Changing a minibinder against a DUF4251 domain

The target is a DUF4251 domain-containing protein from Flavobacteriales, and the sequence used may be just one domain of it.

Target sequence: MFLTSCFSTRSVIDDNFLVDDSSYSIEGNYSITFYFPQPYGEMYADLEIYFEDNDIKSKVYWFDGEEYILIKINKTELIDNTVFIDLVDQEVGNVEMEVYFVDANSISGFYAGQFRLKGERIK

Starting binder, a 91-residue protein with three helices: NEEEEEVRKIMRELLERFERLVENFLEEEEEDEEELEADIKEMVRTIAASFKRRVKKILSDEEIREYYVKLFKEYRHEIVKEVLEKYRKKQ

The site spans the target's largely helical N-terminal segment, including F7, V12 and I13, and a face of its strands. That face mixes the nonpolar or aromatic I79, F84, Y100 and F110 with the acidic E77, D86, E96 and E98. The binder's second helix makes most of the contacts. All structures and binding effects described here are computed predictions, not measurements. Each trial changes the working design, the best binder so far, and is compared with it.

1. K to Q at position 81 changes a lysine in the binder's third helix that only grazes the target's T9. The variant scores level with the starting design and is not kept. Glutamine rests against T9, but this extra contact seems to count for little.

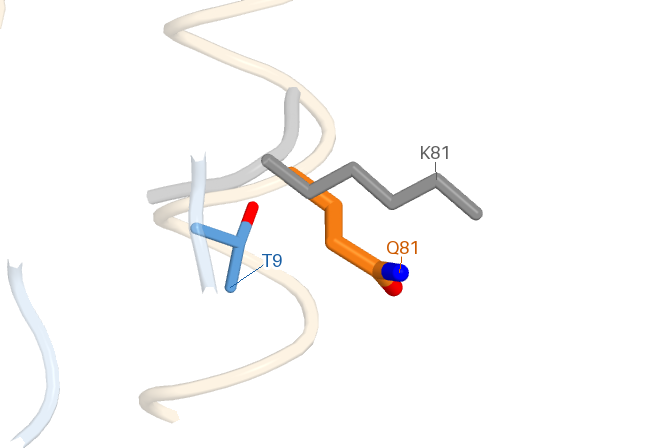
K to Q at position 81 beside the target's T9, with the old side chain gray, the new one orange and target residues blue. Only one of the repeated predictions is pictured each time, with dashes for its possible hydrogen bonds; the description keeps to bonds found in a majority of the models.

2. L to K at position 21 comes with A to L at position 49. The leucine, in the first helix, touches the target's F110, and the alanine, in the second, touches its F84. The pair scores far below the working design. Both contacts persist, and the lysine hydrogen-bonds to the backbone of the target's G113, which the binder's R17 releases. Leucine may crowd F84, or lysine may suit F110 poorly; the trial cannot separate them.

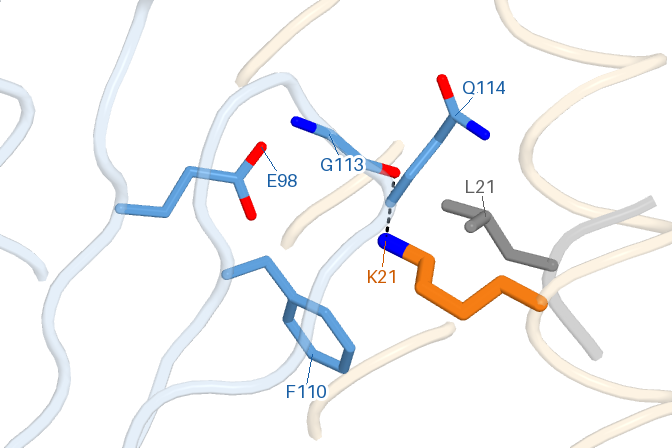
L to K at position 21, with the target's E98, F110, G113 and Q114.

3. E to L at position 37 replaces a second-helix glutamate that touches the target's F7 and hydrogen-bonds to its S11. This is predicted to destabilize the complex. Leucine finds no steady partner, and the binder's L36 and I40 also leave F7. Losing the polar link to S11 may loosen this end of the helix.

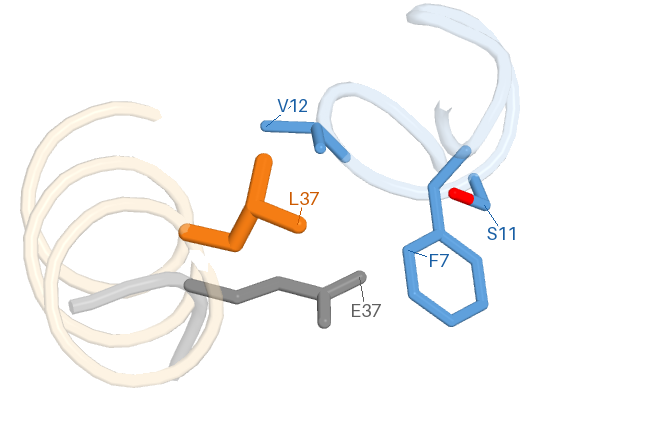
E to L at position 37, with the target's F7, S11 and V12.

4. R to N at position 53 changes a second-helix arginine that lies across the target's I79 and F84 and forms salt bridges with its E77, D86 and E96. The result scores far below the working design. Asparagine keeps the nonpolar contacts and hydrogen-bonds to the target's T82. Being short and neutral, it leaves the acidic cluster without its partner, the likely cost.

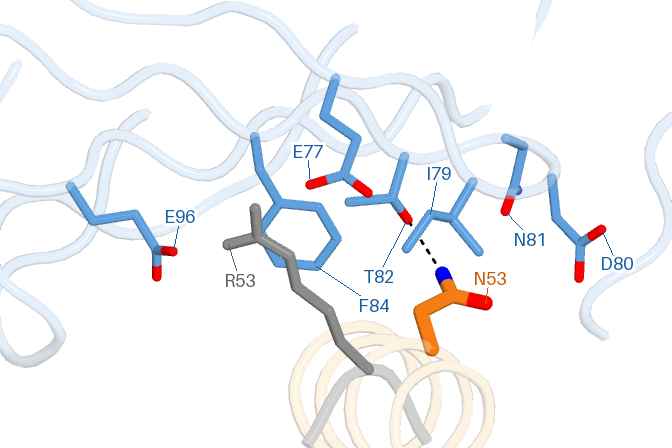
R to N at position 53, with the target's E77, I79, T82, F84 and E96 among the residues drawn.

5. E to D at position 37 is paired with D to E at position 39, also in the second helix. The original glutamate meets the target's F7 and S11, and the aspartate bridges to its R116 and K118. The variant scores about the same and is not kept. The new D37 retains the S11 hydrogen bond, while the new E39 trades the salt bridges for hydrogen bonds to the target's Y100 and S108. Preserving polar links may be why the pair is tolerated.

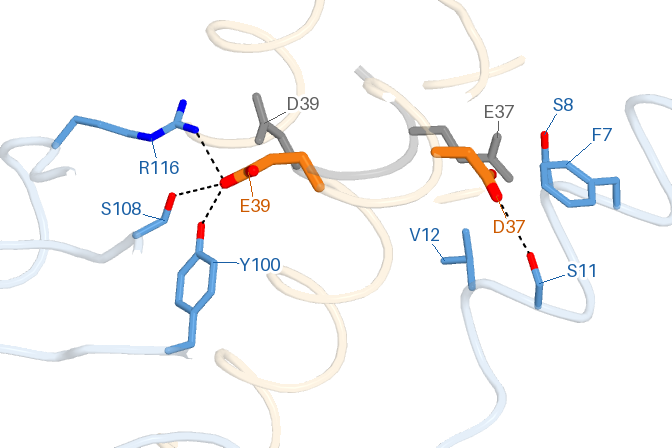
E to D at position 37 and D to E at position 39, near the target's F7, S11, Y100, S108 and R116.

6. K to N at position 41 and M to A at position 43 shorten second-helix side chains that touch the target's V12 and F110, respectively. Together they are predicted to destabilize the complex. Asparagine has no lasting contact, alanine still reaches F110, and the binder moves, losing contacts with the target's F7. Reduced nonpolar surface at either position could be responsible.

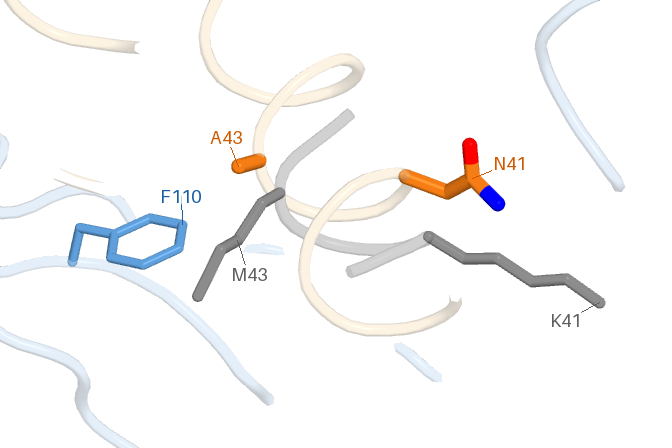
K to N at position 41 and M to A at position 43 near the target's F110, with the old binder laid onto the new pose.

7. D to A at position 39 comes with I to W at position 40. The aspartate pairs with the target's R116 and K118, and the isoleucine sits against its F7 and V12. This variant scores far below the working design. Neither new residue holds a steady contact, and the binder repositions. Tryptophan may be too bulky here, but the lost charge could also matter.

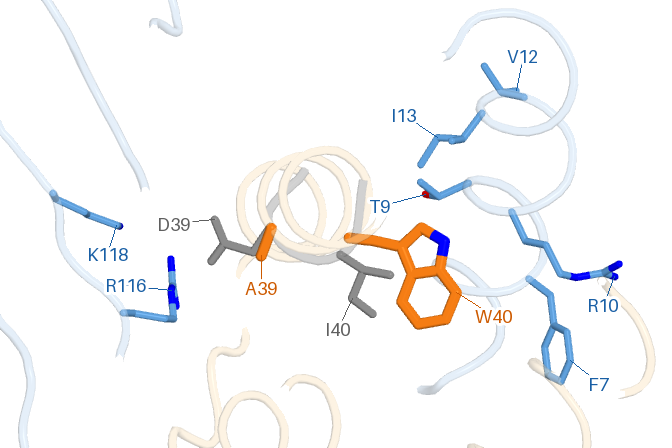
D to A at position 39 and I to W at position 40, near the target's F7, V12, R116 and K118.

8. R to N at position 45 changes a second-helix arginine that touches the target's F17 and Y100, hydrogen-bonding to the latter. The change is predicted to stabilize the complex, and this becomes the working design. Asparagine keeps both kinds of contact with Y100. The binder settles differently, giving up contacts with the target's F7 while its E42 and K73 gain salt bridges to the target's K118 and D80, respectively. The smaller side chain may permit a better seating on the strands.

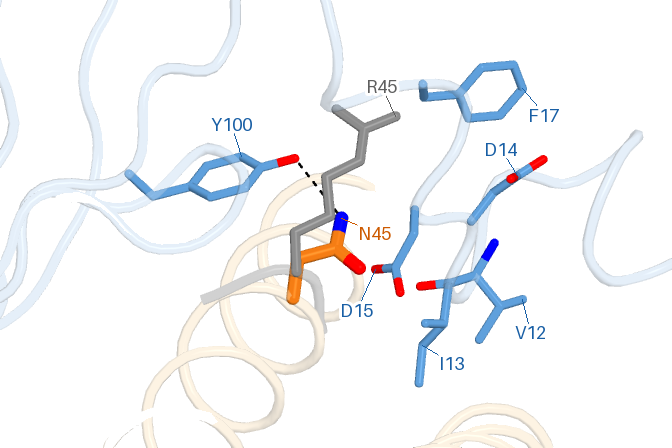
R to N at position 45, with the target's V12, I13, D14, D15, F17 and Y100.

9. R to K at position 53 revisits the arginine that contacts the target's I79, F84 and acidic cluster, and now also lies near its positive K75. Predicted stability is essentially unchanged, so arginine stays. Lysine keeps the nonpolar contacts and the E96 salt bridge. Set beside trial 4, this suggests that length and positive charge matter more than the full set of bridges.

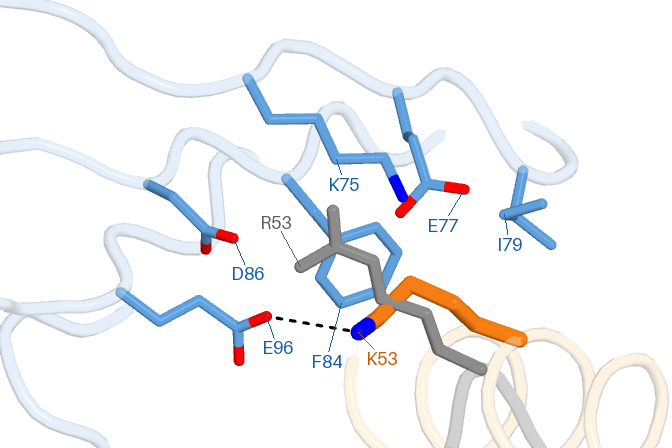
R to K at position 53, with the target's K75, E77, I79, F84, D86 and E96.

10. L to R at position 21 joins R to K at position 53. The leucine now touches the target's F110 and Q114, and the arginine meets the acidic cluster as before. The combination scores below the working design. The new R21 touches F110, bridges to the target's E98 and takes over the G113 hydrogen bond from the binder's R17. Lysine behaves as in trial 9, where it was neutral, so the cost probably comes from R21 or the pairing. The contacts do not clearly explain it.

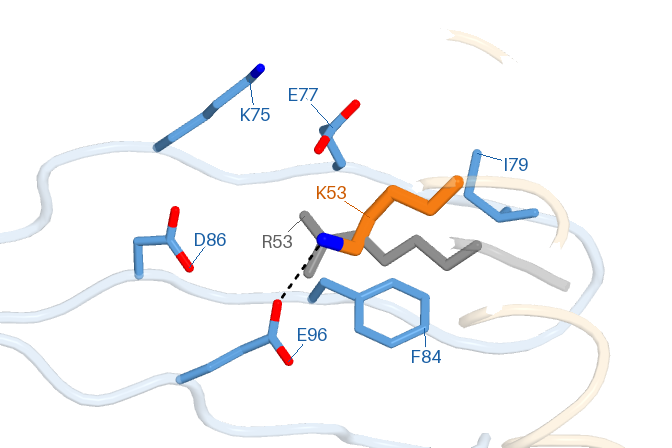
R to K at position 53, one of this trial's changes, with the target's K75, E77, I79, F84, D86 and E96.

11. M to Q at position 43 is combined with K to R at position 57, further along the second helix. The methionine touches the target's F110, while the lysine has no steady partner. The pair is predicted to destabilize the complex greatly. Glutamine still meets F110, arginine just brushes the target's D86, and the binder shifts. A polar amide against the aromatic ring is a plausible cause, though neither change is tested alone.

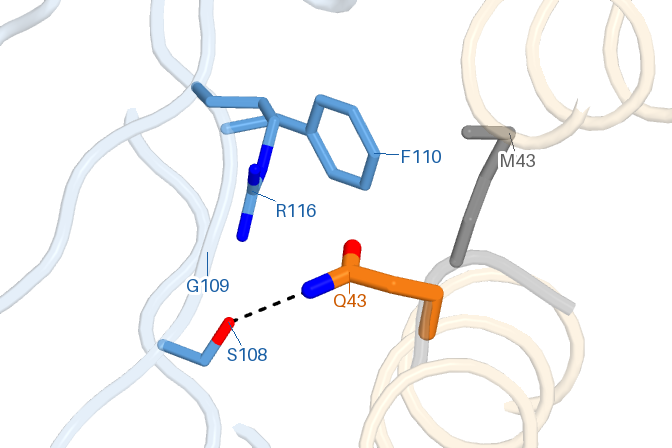
M to Q at position 43, with the target's S108, G109, F110 and R116.

12. L to R at position 21 returns, with M to I at position 43. Both old residues touch the target's F110, and the leucine also touches its Q114. This pair scores above the working design and replaces it. R21 makes the same contacts as in trial 10, isoleucine lies against F110, and the binder moves so that its L36, E37 and I40 regain the target's F7. The branched, nonpolar isoleucine may seat the helix better. Trial 10 argues against crediting arginine alone, but isoleucine is never isolated, so the gain belongs to the pair.

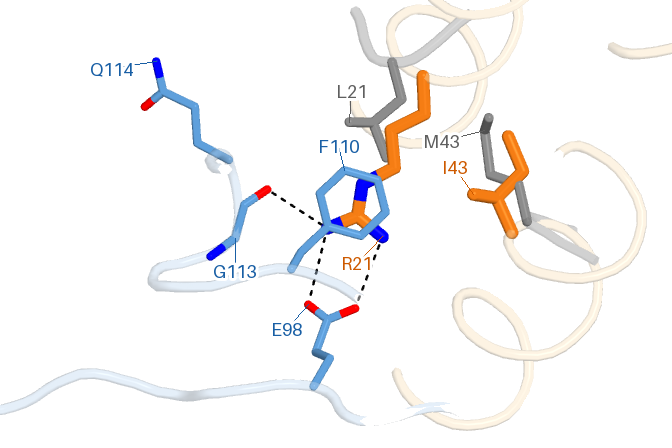
L to R at position 21 and M to I at position 43 near the target's E98, F110, G113 and Q114, with the old binder laid onto the new pose.

13. E to D at position 42 shortens a second-helix glutamate that touches the target's Y100, hydrogen-bonds to its S108 and G109 backbone, and bridges to its R116. The variant scores below the working design. Aspartate keeps Y100 and S108 but loses G109 and R116, apparently for lack of reach.

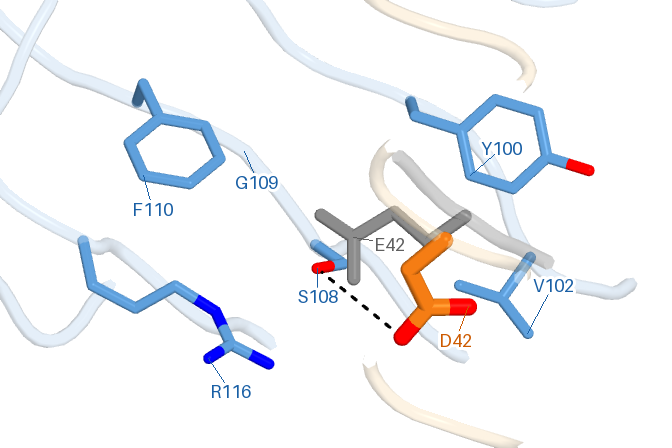
E to D at position 42, with the target's Y100, V102, S108, G109, F110 and R116.

14. E to R at position 42 reverses the charge of that same glutamate, the partner of the target's Y100, S108, G109 and R116. The predicted effect is destabilizing. Arginine touches the target's Y100 and V102 but makes none of the polar links, and the displaced binder also loses the bridge from its D39 to R116. This position seems to need both length and negative charge.

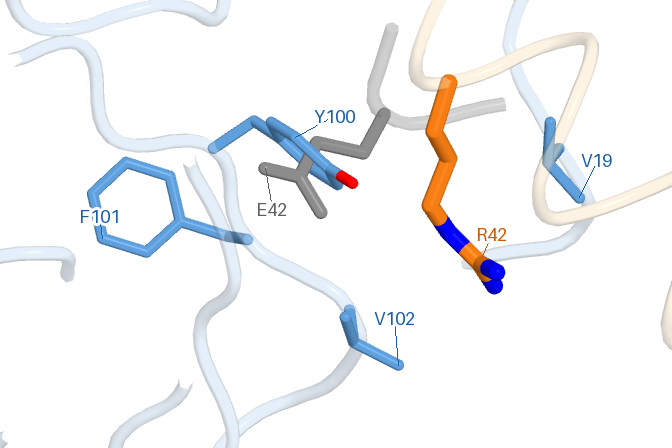
E to R at position 42 near the target's V19, Y100, F101 and V102, with the old binder laid onto the new pose.

15. K to I at position 56 replaces a second-helix lysine that forms a salt bridge with the target's E77. The design scores below the working design. Isoleucine makes no consistent contact, so it probably offers nothing in return for the lost charge pair.

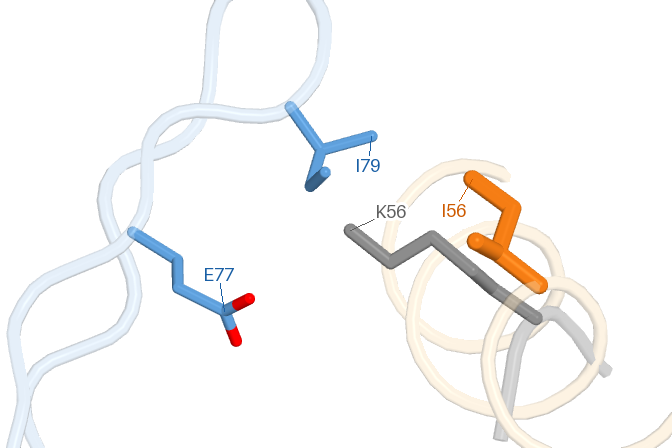
K to I at position 56, with the target's E77 and I79.

16. S to A at position 50 changes a second-helix serine resting against the target's F84. The two designs score about equally, and serine stays. Alanine keeps the contact, suggesting that the hydroxyl adds little.

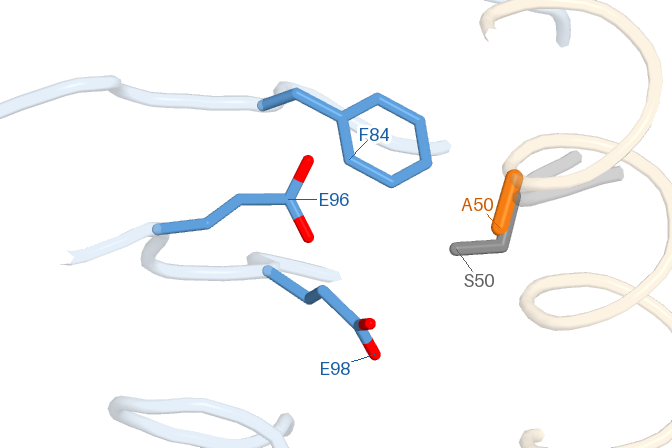
S to A at position 50, with the target's F84, E96 and E98.

The best design overall comes from trial 12 and carries L to R at position 21, M to I at position 43 and R to N at position 45. It scores far above the start, and its interface is predicted with confidence.

Final sequence: NEEEEEVRKIMRELLERFERRVENFLEEEEEDEEELEADIKEIVNTIAASFKRRVKKILSDEEIREYYVKLFKEYRHEIVKEVLEKYRKKQ

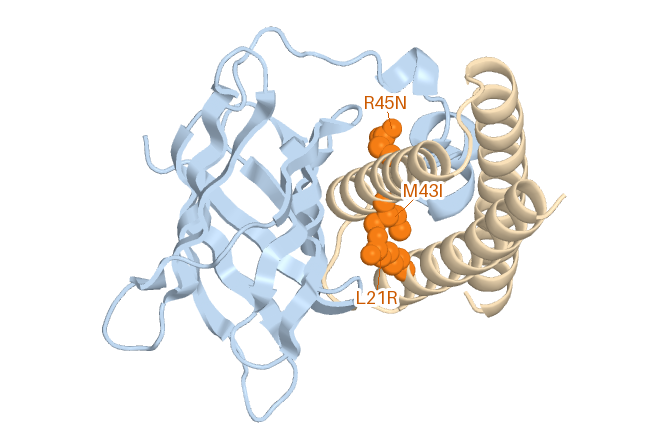
The final complex, with the target pale blue, the binder pale orange and the side chains that differ from the start as orange spheres.

The predictions favor a binder whose second helix matches both the charges and the nonpolar patches of this target. They favor a long positive residue at binder position 53, lysine at 56 facing the target's E77, and glutamate at 42 to reach its S108, G109 and R116. Asparagine is preferred to arginine at binder position 45, beside the target's Y100, and an acidic residue at 37 can bond to its S11.

Evidence from paired changes is less certain. It favors isoleucine at binder position 43 against the target's F110, together with arginine at 21, and keeping isoleucine at 40 and alanine at 49. Small residues suffice at 50. The changes to avoid are shortening or reversing the acid at 42, removing the charge at 37, 53 or 56, and, more tentatively, adding bulk at 40 or 49 or placing a tiny or polar residue at 43.